The surface this antibody covers is a mix of helix and loop, where leucine, valine and isoleucine side chains lie close to serines, arginines and acidic residues. It belongs to YdaS, the antitoxin of a YdaST toxin-antitoxin system from Sphingomonadales. The binder is an Fv, made of a heavy variable domain (VH) and a light one (VL).

The target sequence is: MSARETLIRVAAERGESLSQLSLKVGRSPGYLARYVARGSPRRLPDLERRHLAIVLELDERLLGARDPWAPGEPV

The starting design is: VH: EVQLVESGAEVKKPGSSVKVSCKASGYTFTDYAMHWVRQAPGQGLEWMGGILLLLGTAYYAQKFQGRVTITADESTSTAYMELSSLRSEDTAVYYCAREDVTDSGFKPVWGQGTTVTVSS VL: QSALTQPASVSGSLGQSVTISCTGTSSDMGDGANVSWYQQHPGKAPNLMIYEDTRASGVSNRFSGSKSGNTASLTISGLQAEDEADYYCSSFPGLREKVFGGGTKLTVL

The two are predicted to dock like this:
Amino acid sequence: MSARETLIRVAAERGESLSQLSLKVGRSPGYLARYVARGSPRRLPDLERRHLAIVLELDERLLGARDPWAPGEPV
Amino acid sequence: EVQLVESGAEVKKPGSSVKVSCKASGYTFTDYAMHWVRQAPGQGLEWMGGILLLLGTAYYAQKFQGRVTITADESTSTAYMELSSLRSEDTAVYYCAREDVTDSGFKPVWGQGTTVTVSS
Amino acid sequence: QSALTQPASVSGSLGQSVTISCTGTSSDMGDGANVSWYQQHPGKAPNLMIYEDTRASGVSNRFSGSKSGNTASLTISGLQAEDEADYYCSSFPGLREKVFGGGTKLTVL
């Protein structure tokens, strides 16, 4: 399952809109919608991805991280 | 009504520090990032850094890394930017800014600006 | 100097169209970067005009933005006297990477 597919699934499971999640990671409300629909950016930048993983309580590798933050570690 | 109100103008000596406050009202303070931008007289806009208030994570432009500290006090809905080791070229208007969201569009909110003058 | 390159000045006649360019590196302007345009009249704080291809609330449809590769463009059609101002682009590829252009002075002839 791709990082974009994982994001769509987990956002739906938590009742979070992509617009709300975009704001929670410090971006404009359309940011994550463009990521999932258009692949722009092709990969989420490290800080946005890490904050998104924290908000969604996910392993950062499921969102495409190469050097992941693990739950329970200091941010 | 969303508002960002900054602290008053300051005159500082070289080598000192300044701390500008930005009090937010009219929205849930922690739902948005806060940015700091400055503009020297006759010059362009310069991004200094920001803070992601949900997690308290501050991030800085490389030029200012080591001299700027961005913090917030959630209980008073106030963000702060502190710039140390002031020089004459730090004379500028300092703005706080936040992204605003409406159903029909995107509209940022800017503070009124804080003039900081660094002179001997 | 500025991370994004804009022309220092642009001019156009009343009723005409002008385009202001904004160019950066692939890291500053590449895929996924949010590009915005600000208008600033003398003595005033900047006002957001365009975010990506979306006009900010209350902004005339005479203003439009686009981006191709590492270059963003602001187009102003039907130039009016009040459009005379400084215009800044900004790019936001990531939380640590927000940058501004050096600004463009628009003169309406």

Binder residues carry the prefix VH or VL, and all others belong to the target. Numbering runs sequentially along each chain, without an antibody scheme. All structures and outcomes here are computed, and none has been measured. Each step modifies the baseline, meaning the best design so far, and is judged against it.

Were the binder to carry VH L55M + VL G32Y, how would it fare? VH L55, in CDR-H2, rests on target H51 and I54, while VL G32, in CDR-L1, hydrogen-bonds to S40 through its backbone. The prediction is that it fares worse than the baseline. The variant has no reliable pose, so its contacts are unknown. A tyrosine may crowd the place where glycine meets the target, but the two substitutions cannot be judged separately.

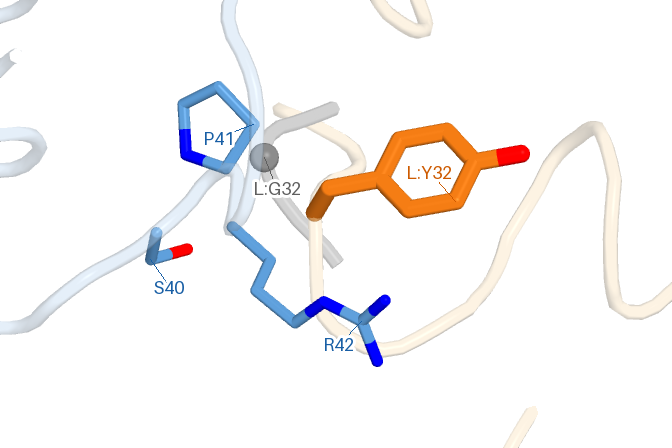
VL G32Y is laid onto the baseline pose near target S40, P41 and R42, with the old residue gray, the new one orange and the target blue. These views use one predicted model apiece and draw its polar contacts as dashes; the text goes by what most predictions agree on, which may be fewer bonds.

Consider VH E99I, which replaces a CDR-H3 glutamate that only grazes L23, R27 and S28. Does it raise, lower or preserve binding? It lowers predicted binding, and the complex cannot be modelled with confidence. The negative charge may complement R27 even without close contact, which isoleucine cannot do.

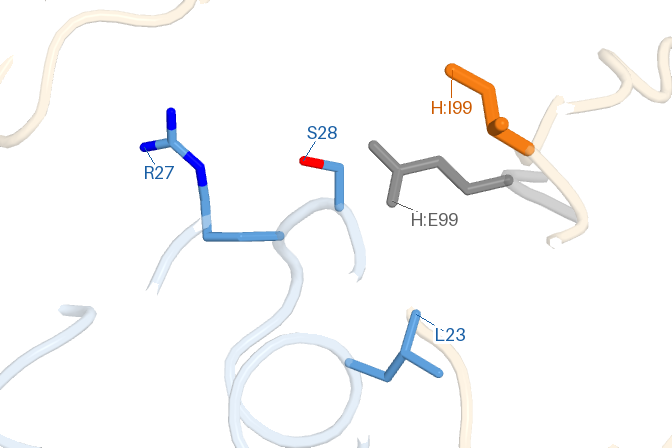
VH E99I is laid onto the baseline pose beside target L23, R27 and S28.

What happens if we introduce VH L52Y + VH L55R? Both CDR-H2 leucines lie against H51, the first also touching V25 and the second I54. Computed binding decreases, and no trustworthy pose emerges. This largely nonpolar patch plausibly suits leucine better than larger, more polar side chains, though either substitution could be responsible.

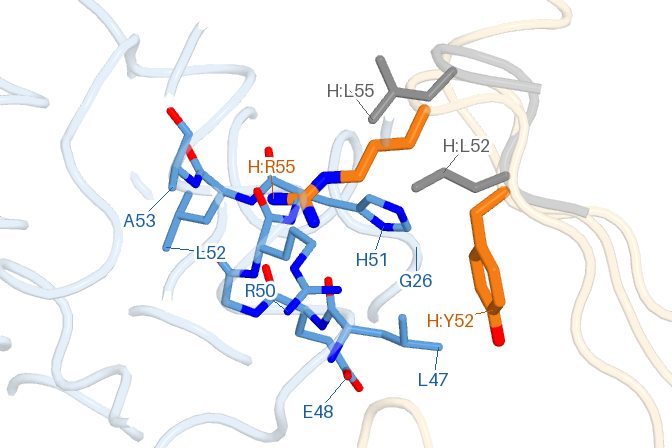
VH L52Y + VH L55R is laid onto the baseline pose near target G26 and L47 through A53.

How would the binder fare with VL N34D, at a CDR-L1 asparagine that brushes R27, S28, Y31 and R34? It is predicted to do better, and this variant becomes the baseline. The aspartate forms a salt bridge with R34, hydrogen-bonds to both the side chain and backbone of S28, and packs against S28 and Y31. Elsewhere, VH H35 gains a hydrogen bond to the G26 backbone, VL D31 meets P41 and VL E52 meets R34, while VL L95 loses its packing against L47 and E48. Asparagine and aspartate have nearly the same shape, so the likely benefit is a negative charge placed among arginines.

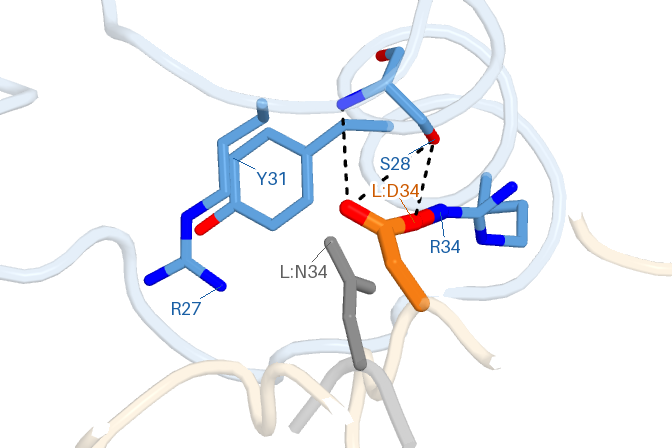
VL N34D is shown with target R27, S28, Y31 and R34.

Take VL D31F, where the CDR-L1 aspartate leans on P41 and hydrogen-bonds to the R42 backbone. Does it strengthen binding, weaken it or leave it alone? It weakens modelled binding. The phenylalanine settles against G39 and S40, and both earlier contacts disappear. Packing from the ring apparently fails to repay the loss of a polar attachment to this loop.

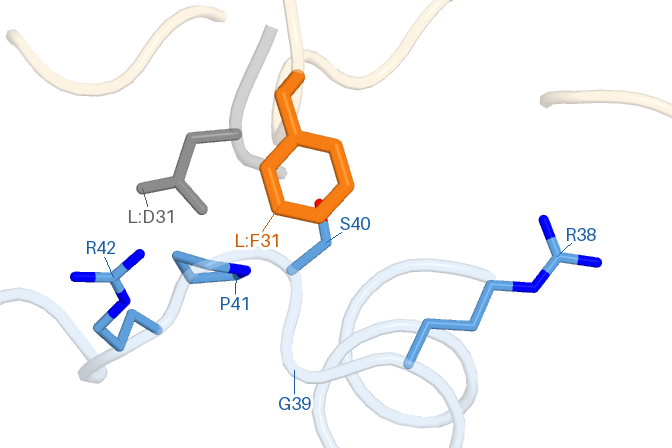
VL D31F is shown beside target R38, G39, S40, P41 and R42.

Suppose we introduce VL G32N, at the glycine whose backbone bonds to S40. What happens to binding? It is predicted to fall, and the variant's placement is uncertain. A backbone contact might seem indifferent to the side chain, but glycine allows close approaches and backbone angles that other residues resist. That could explain this result and may also have mattered in the pair containing VL G32Y.

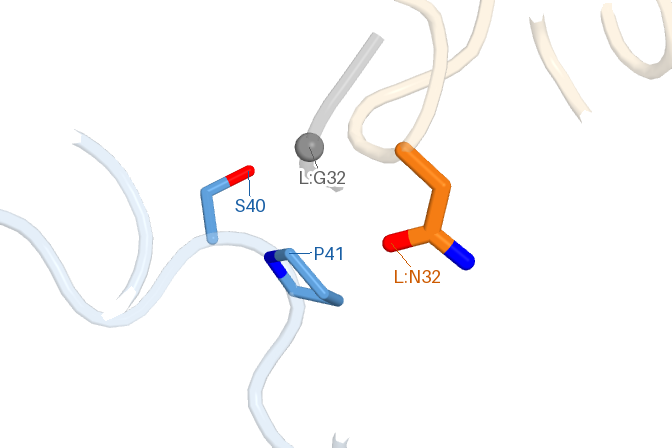
VL G32N is shown near target S40 and P41.

If the binder carried VL A33E, at a CDR-L1 alanine in faint contact with R34, how would it compare? It is expected to be worse. The glutamate still hardly reaches R34. Meanwhile VL D31 loses its hold on P41 and the R42 backbone, and VL D34 loses its bond to the S28 backbone. Gains elsewhere, including a salt bridge from VH D31 to K24, do not compensate. An acid near an arginine is not automatically useful, and this one seems to unsettle its own loop.

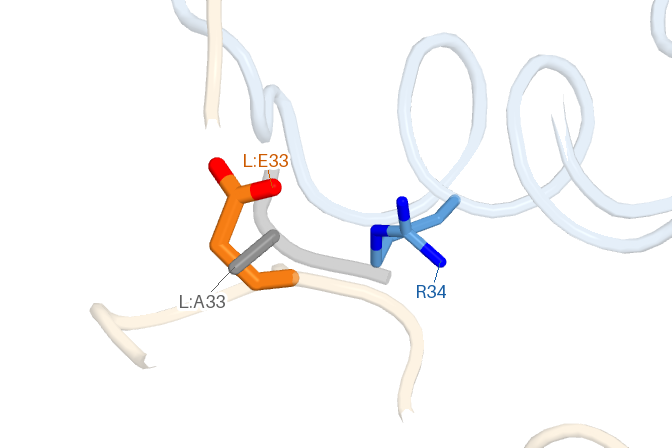
VL A33E is shown with target R34.

Consider VH D31W, at a CDR-H1 aspartate that skims K24. Does it raise, lower or preserve binding? It roughly preserves predicted binding, so the baseline stays. The tryptophan lies against V55, and VH L55 adds contacts with L47 and R50. The contacts do not explain why this extra packing brings no clear gain.

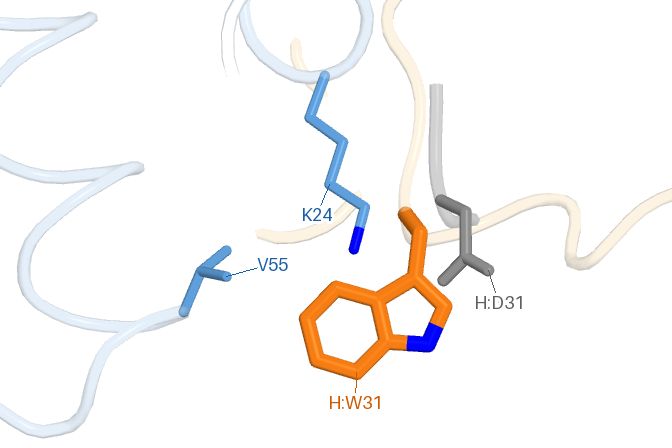
VH D31W is shown with target K24 and V55.

What follows from VL P93Y, which replaces a CDR-L3 proline whose backbone hydrogen-bonds to R27? Computed binding drops, with no dependable structure to inspect. One possibility is that a bulky ring cannot fit while the loop holds its backbone against the arginine.

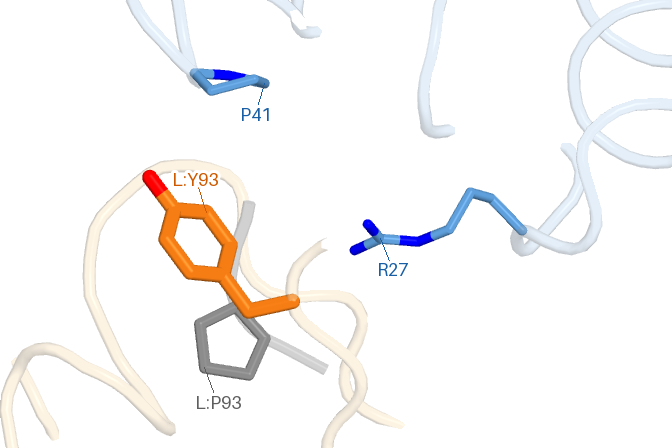
VL P93Y is shown near target R27 and P41.

Were the binder to carry VH Y32W, enlarging the CDR-H1 aromatic that rests on L23, how would it fare? It is predicted to fare worse, and its pose is unresolved. Tryptophan is wider than tyrosine and lacks the hydroxyl, and either difference might matter.

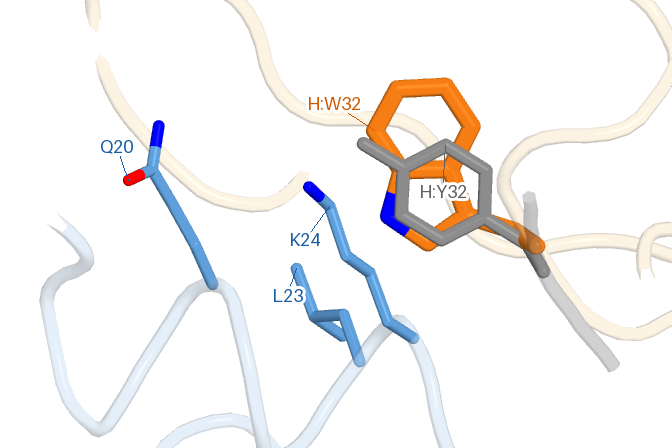
VH Y32W is shown near target Q20, L23 and K24.

Now take VL P93G, again at the proline whose backbone bonds to R27. Does binding rise, fall or hold? It holds about level in the prediction, and the baseline keeps its proline. Glycine makes the same backbone bond. VL R96 gains contacts with L47 and the V25 backbone but comes close to the like charge of R27, while VH H35 and VL G94 each lose a hydrogen bond. The proline ring thus appears dispensable, which suggests that tyrosine's trouble is its bulk.

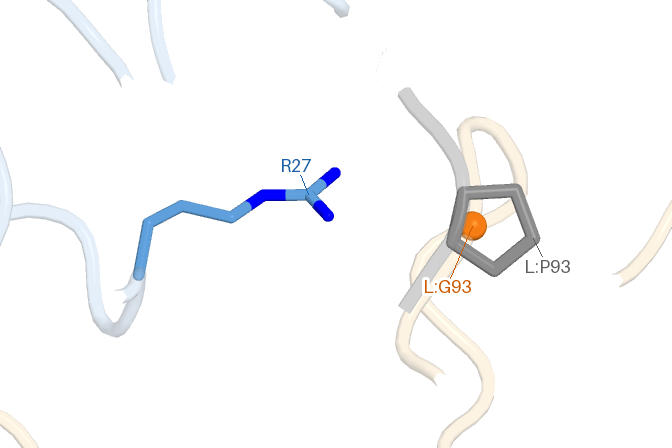
VL P93G is shown with target R27.

Suppose we make VL D34E, lengthening the acid that bridges to R34, hydrogen-bonds to S28 and touches Y31. What happens to binding? Predicted binding increases, and the glutamate is carried forward. It forms salt bridges with both R27 and R34, while keeping a hydrogen bond to S28 and contact with Y31. The extra methylene probably lets one carboxylate reach both arginines. The pose also shifts, so other changes may contribute: VH L54 gains packing against K24, VL D31 against R42 and VL L95 against G26, while the losses include VH Y32's contact with L23.

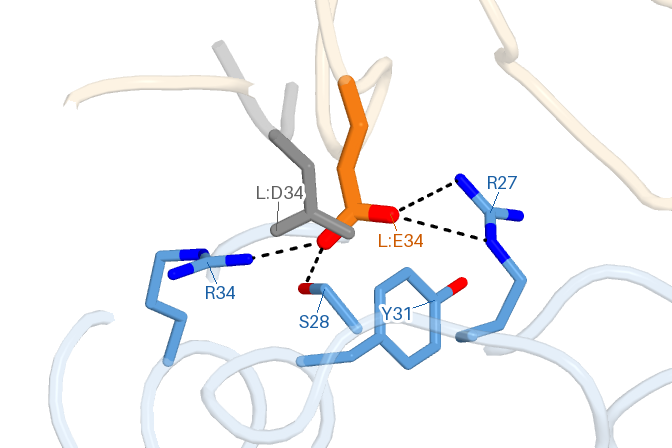
VL D34E is shown with target R27, S28, Y31 and R34.

How would VL D31L + VL G32N compare with this baseline? The aspartate now hydrogen-bonds to S40 and the R42 backbone and lies against P41 and R42, and the glycine keeps its backbone bond to S40. The pair is predicted to be far worse, with no credible pose. Leucine has no side-chain group for hydrogen bonding, and the asparagine was already unfavorable alone. Together they probably undo neighboring attachments to the same target loop.

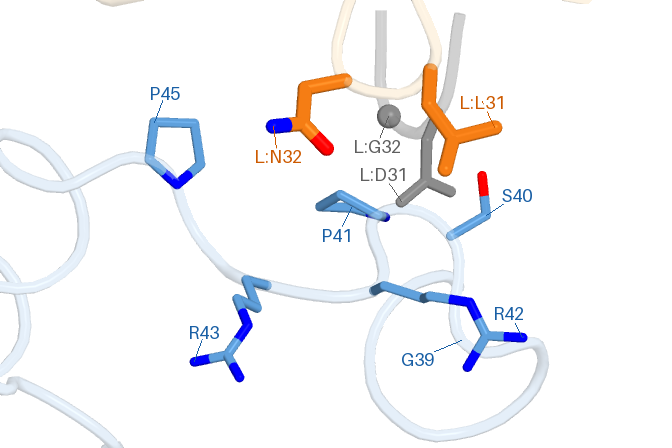
VL D31L + VL G32N is shown near target G39 through R43 and P45.

Consider VH T57I, at a CDR-H2 threonine touching H51 and V75. Does it raise, lower or preserve binding? It lowers computed binding. Isoleucine keeps the contact with H51 but loses V75. A small side chain with a hydroxyl may be a better neighbor for the histidine's polar ring.

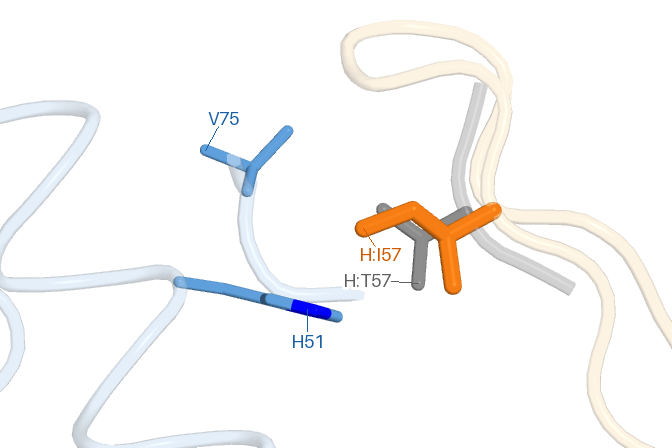
VH T57I is shown with target H51 and V75.

What happens if we introduce VL G94S + VL E97K in CDR-L3? The glycine lightly touches R27, P45 and E48, and the glutamate has no consistent contact with the target. Modelled binding increases, and both substitutions join the baseline. The serine packs against P45, and VL L95 gains contact with R27, although VL D31 stops packing against R42. The lysine finds no steady partner either. Serine may fill a small gap, and the charge reversal may favor the approach to acidic D46 and E48, but neither substitution can be credited alone.

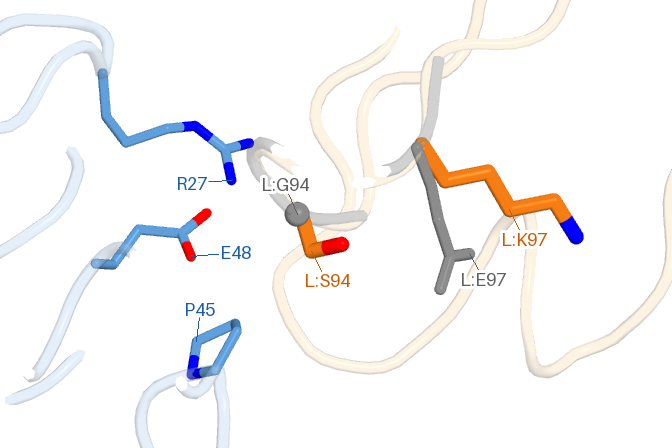
VL G94S + VL E97K is shown with target R27, P45 and E48.

Were the binder to carry VL R96N, how would it fare? This CDR-L3 arginine lies along D46 and L47 and forms a salt bridge with D46. The variant is predicted to do worse. Asparagine still touches L47 but loses D46. Contacts also rearrange in VH, where VH Y59 gains a hydrogen bond to H51 and VH T57 loses its own. The missing salt bridge is the simplest explanation, since asparagine has neither arginine's reach nor its charge.

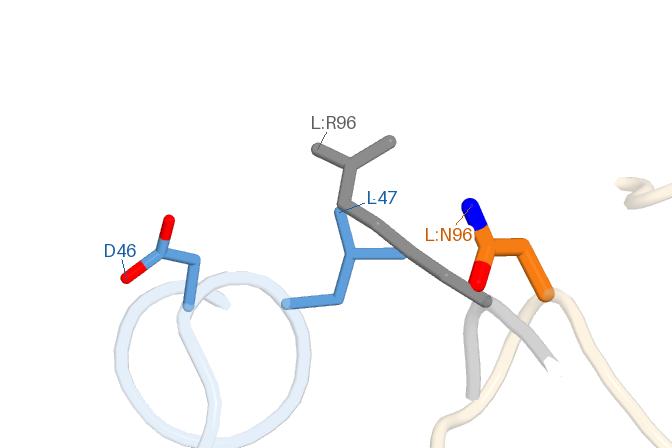
VL R96N is shown with target D46 and L47.

The best design overall carries VL N34E + VL G94S + VL E97K relative to the start, with VH unchanged. It is predicted to bind far better than the starting design, and its interface is modelled with confidence.

Its sequence is: VH: EVQLVESGAEVKKPGSSVKVSCKASGYTFTDYAMHWVRQAPGQGLEWMGGILLLLGTAYYAQKFQGRVTITADESTSTAYMELSSLRSEDTAVYYCAREDVTDSGFKPVWGQGTTVTVSS VL: QSALTQPASVSGSLGQSVTISCTGTSSDMGDGAEVSWYQQHPGKAPNLMIYEDTRASGVSNRFSGSKSGNTASLTISGLQAEDEADYYCSSFPSLRKKVFGGGTKLTVL

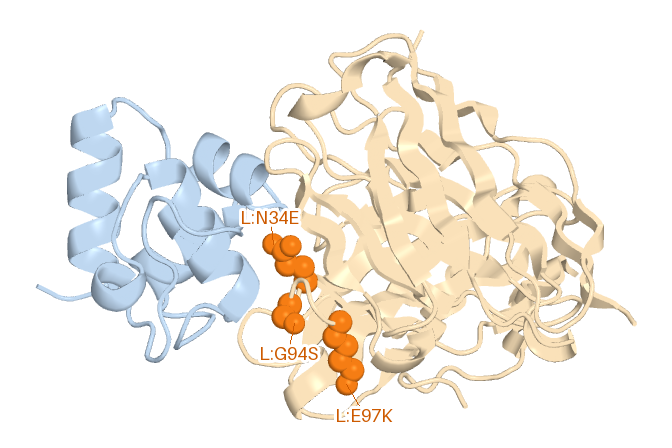
The whole final complex is shown with the target pale blue, the binder pale orange and the side chains that differ from the start as orange spheres.

For this target, the predictions favor an acid at VL position 34, preferably glutamate, which spans R27 and R34 and hydrogen-bonds to S28. They favor keeping VL D31 and VL G32 against the loop from S40 to R42. In CDR-L3, the backbones of VL F92 and VL P93 hold R27, VL L95 provides nonpolar packing, and the long, positive VL R96 pairs with D46. VL S94 and VL K97 are favored as a pair. On the heavy side, the leucines at VH positions 52, 54 and 55 cover K24, V25, H51, I54 and V55, with the small, polar VH T57 bonding to H51. VH Y32 and VH E99 also outperform the replacements tried, despite little direct contact.

The predictions disfavor hydrophobic replacements at VL 31, VH 57 and VH 99, a side chain at VL 32, glutamate at VL 33, a large ring at VL 93, a short neutral residue at VL 96, and tyrosine with arginine at VH 52 and 55. Across these steps, they reward a charge placed within reach of its partners more than they reward added bulk.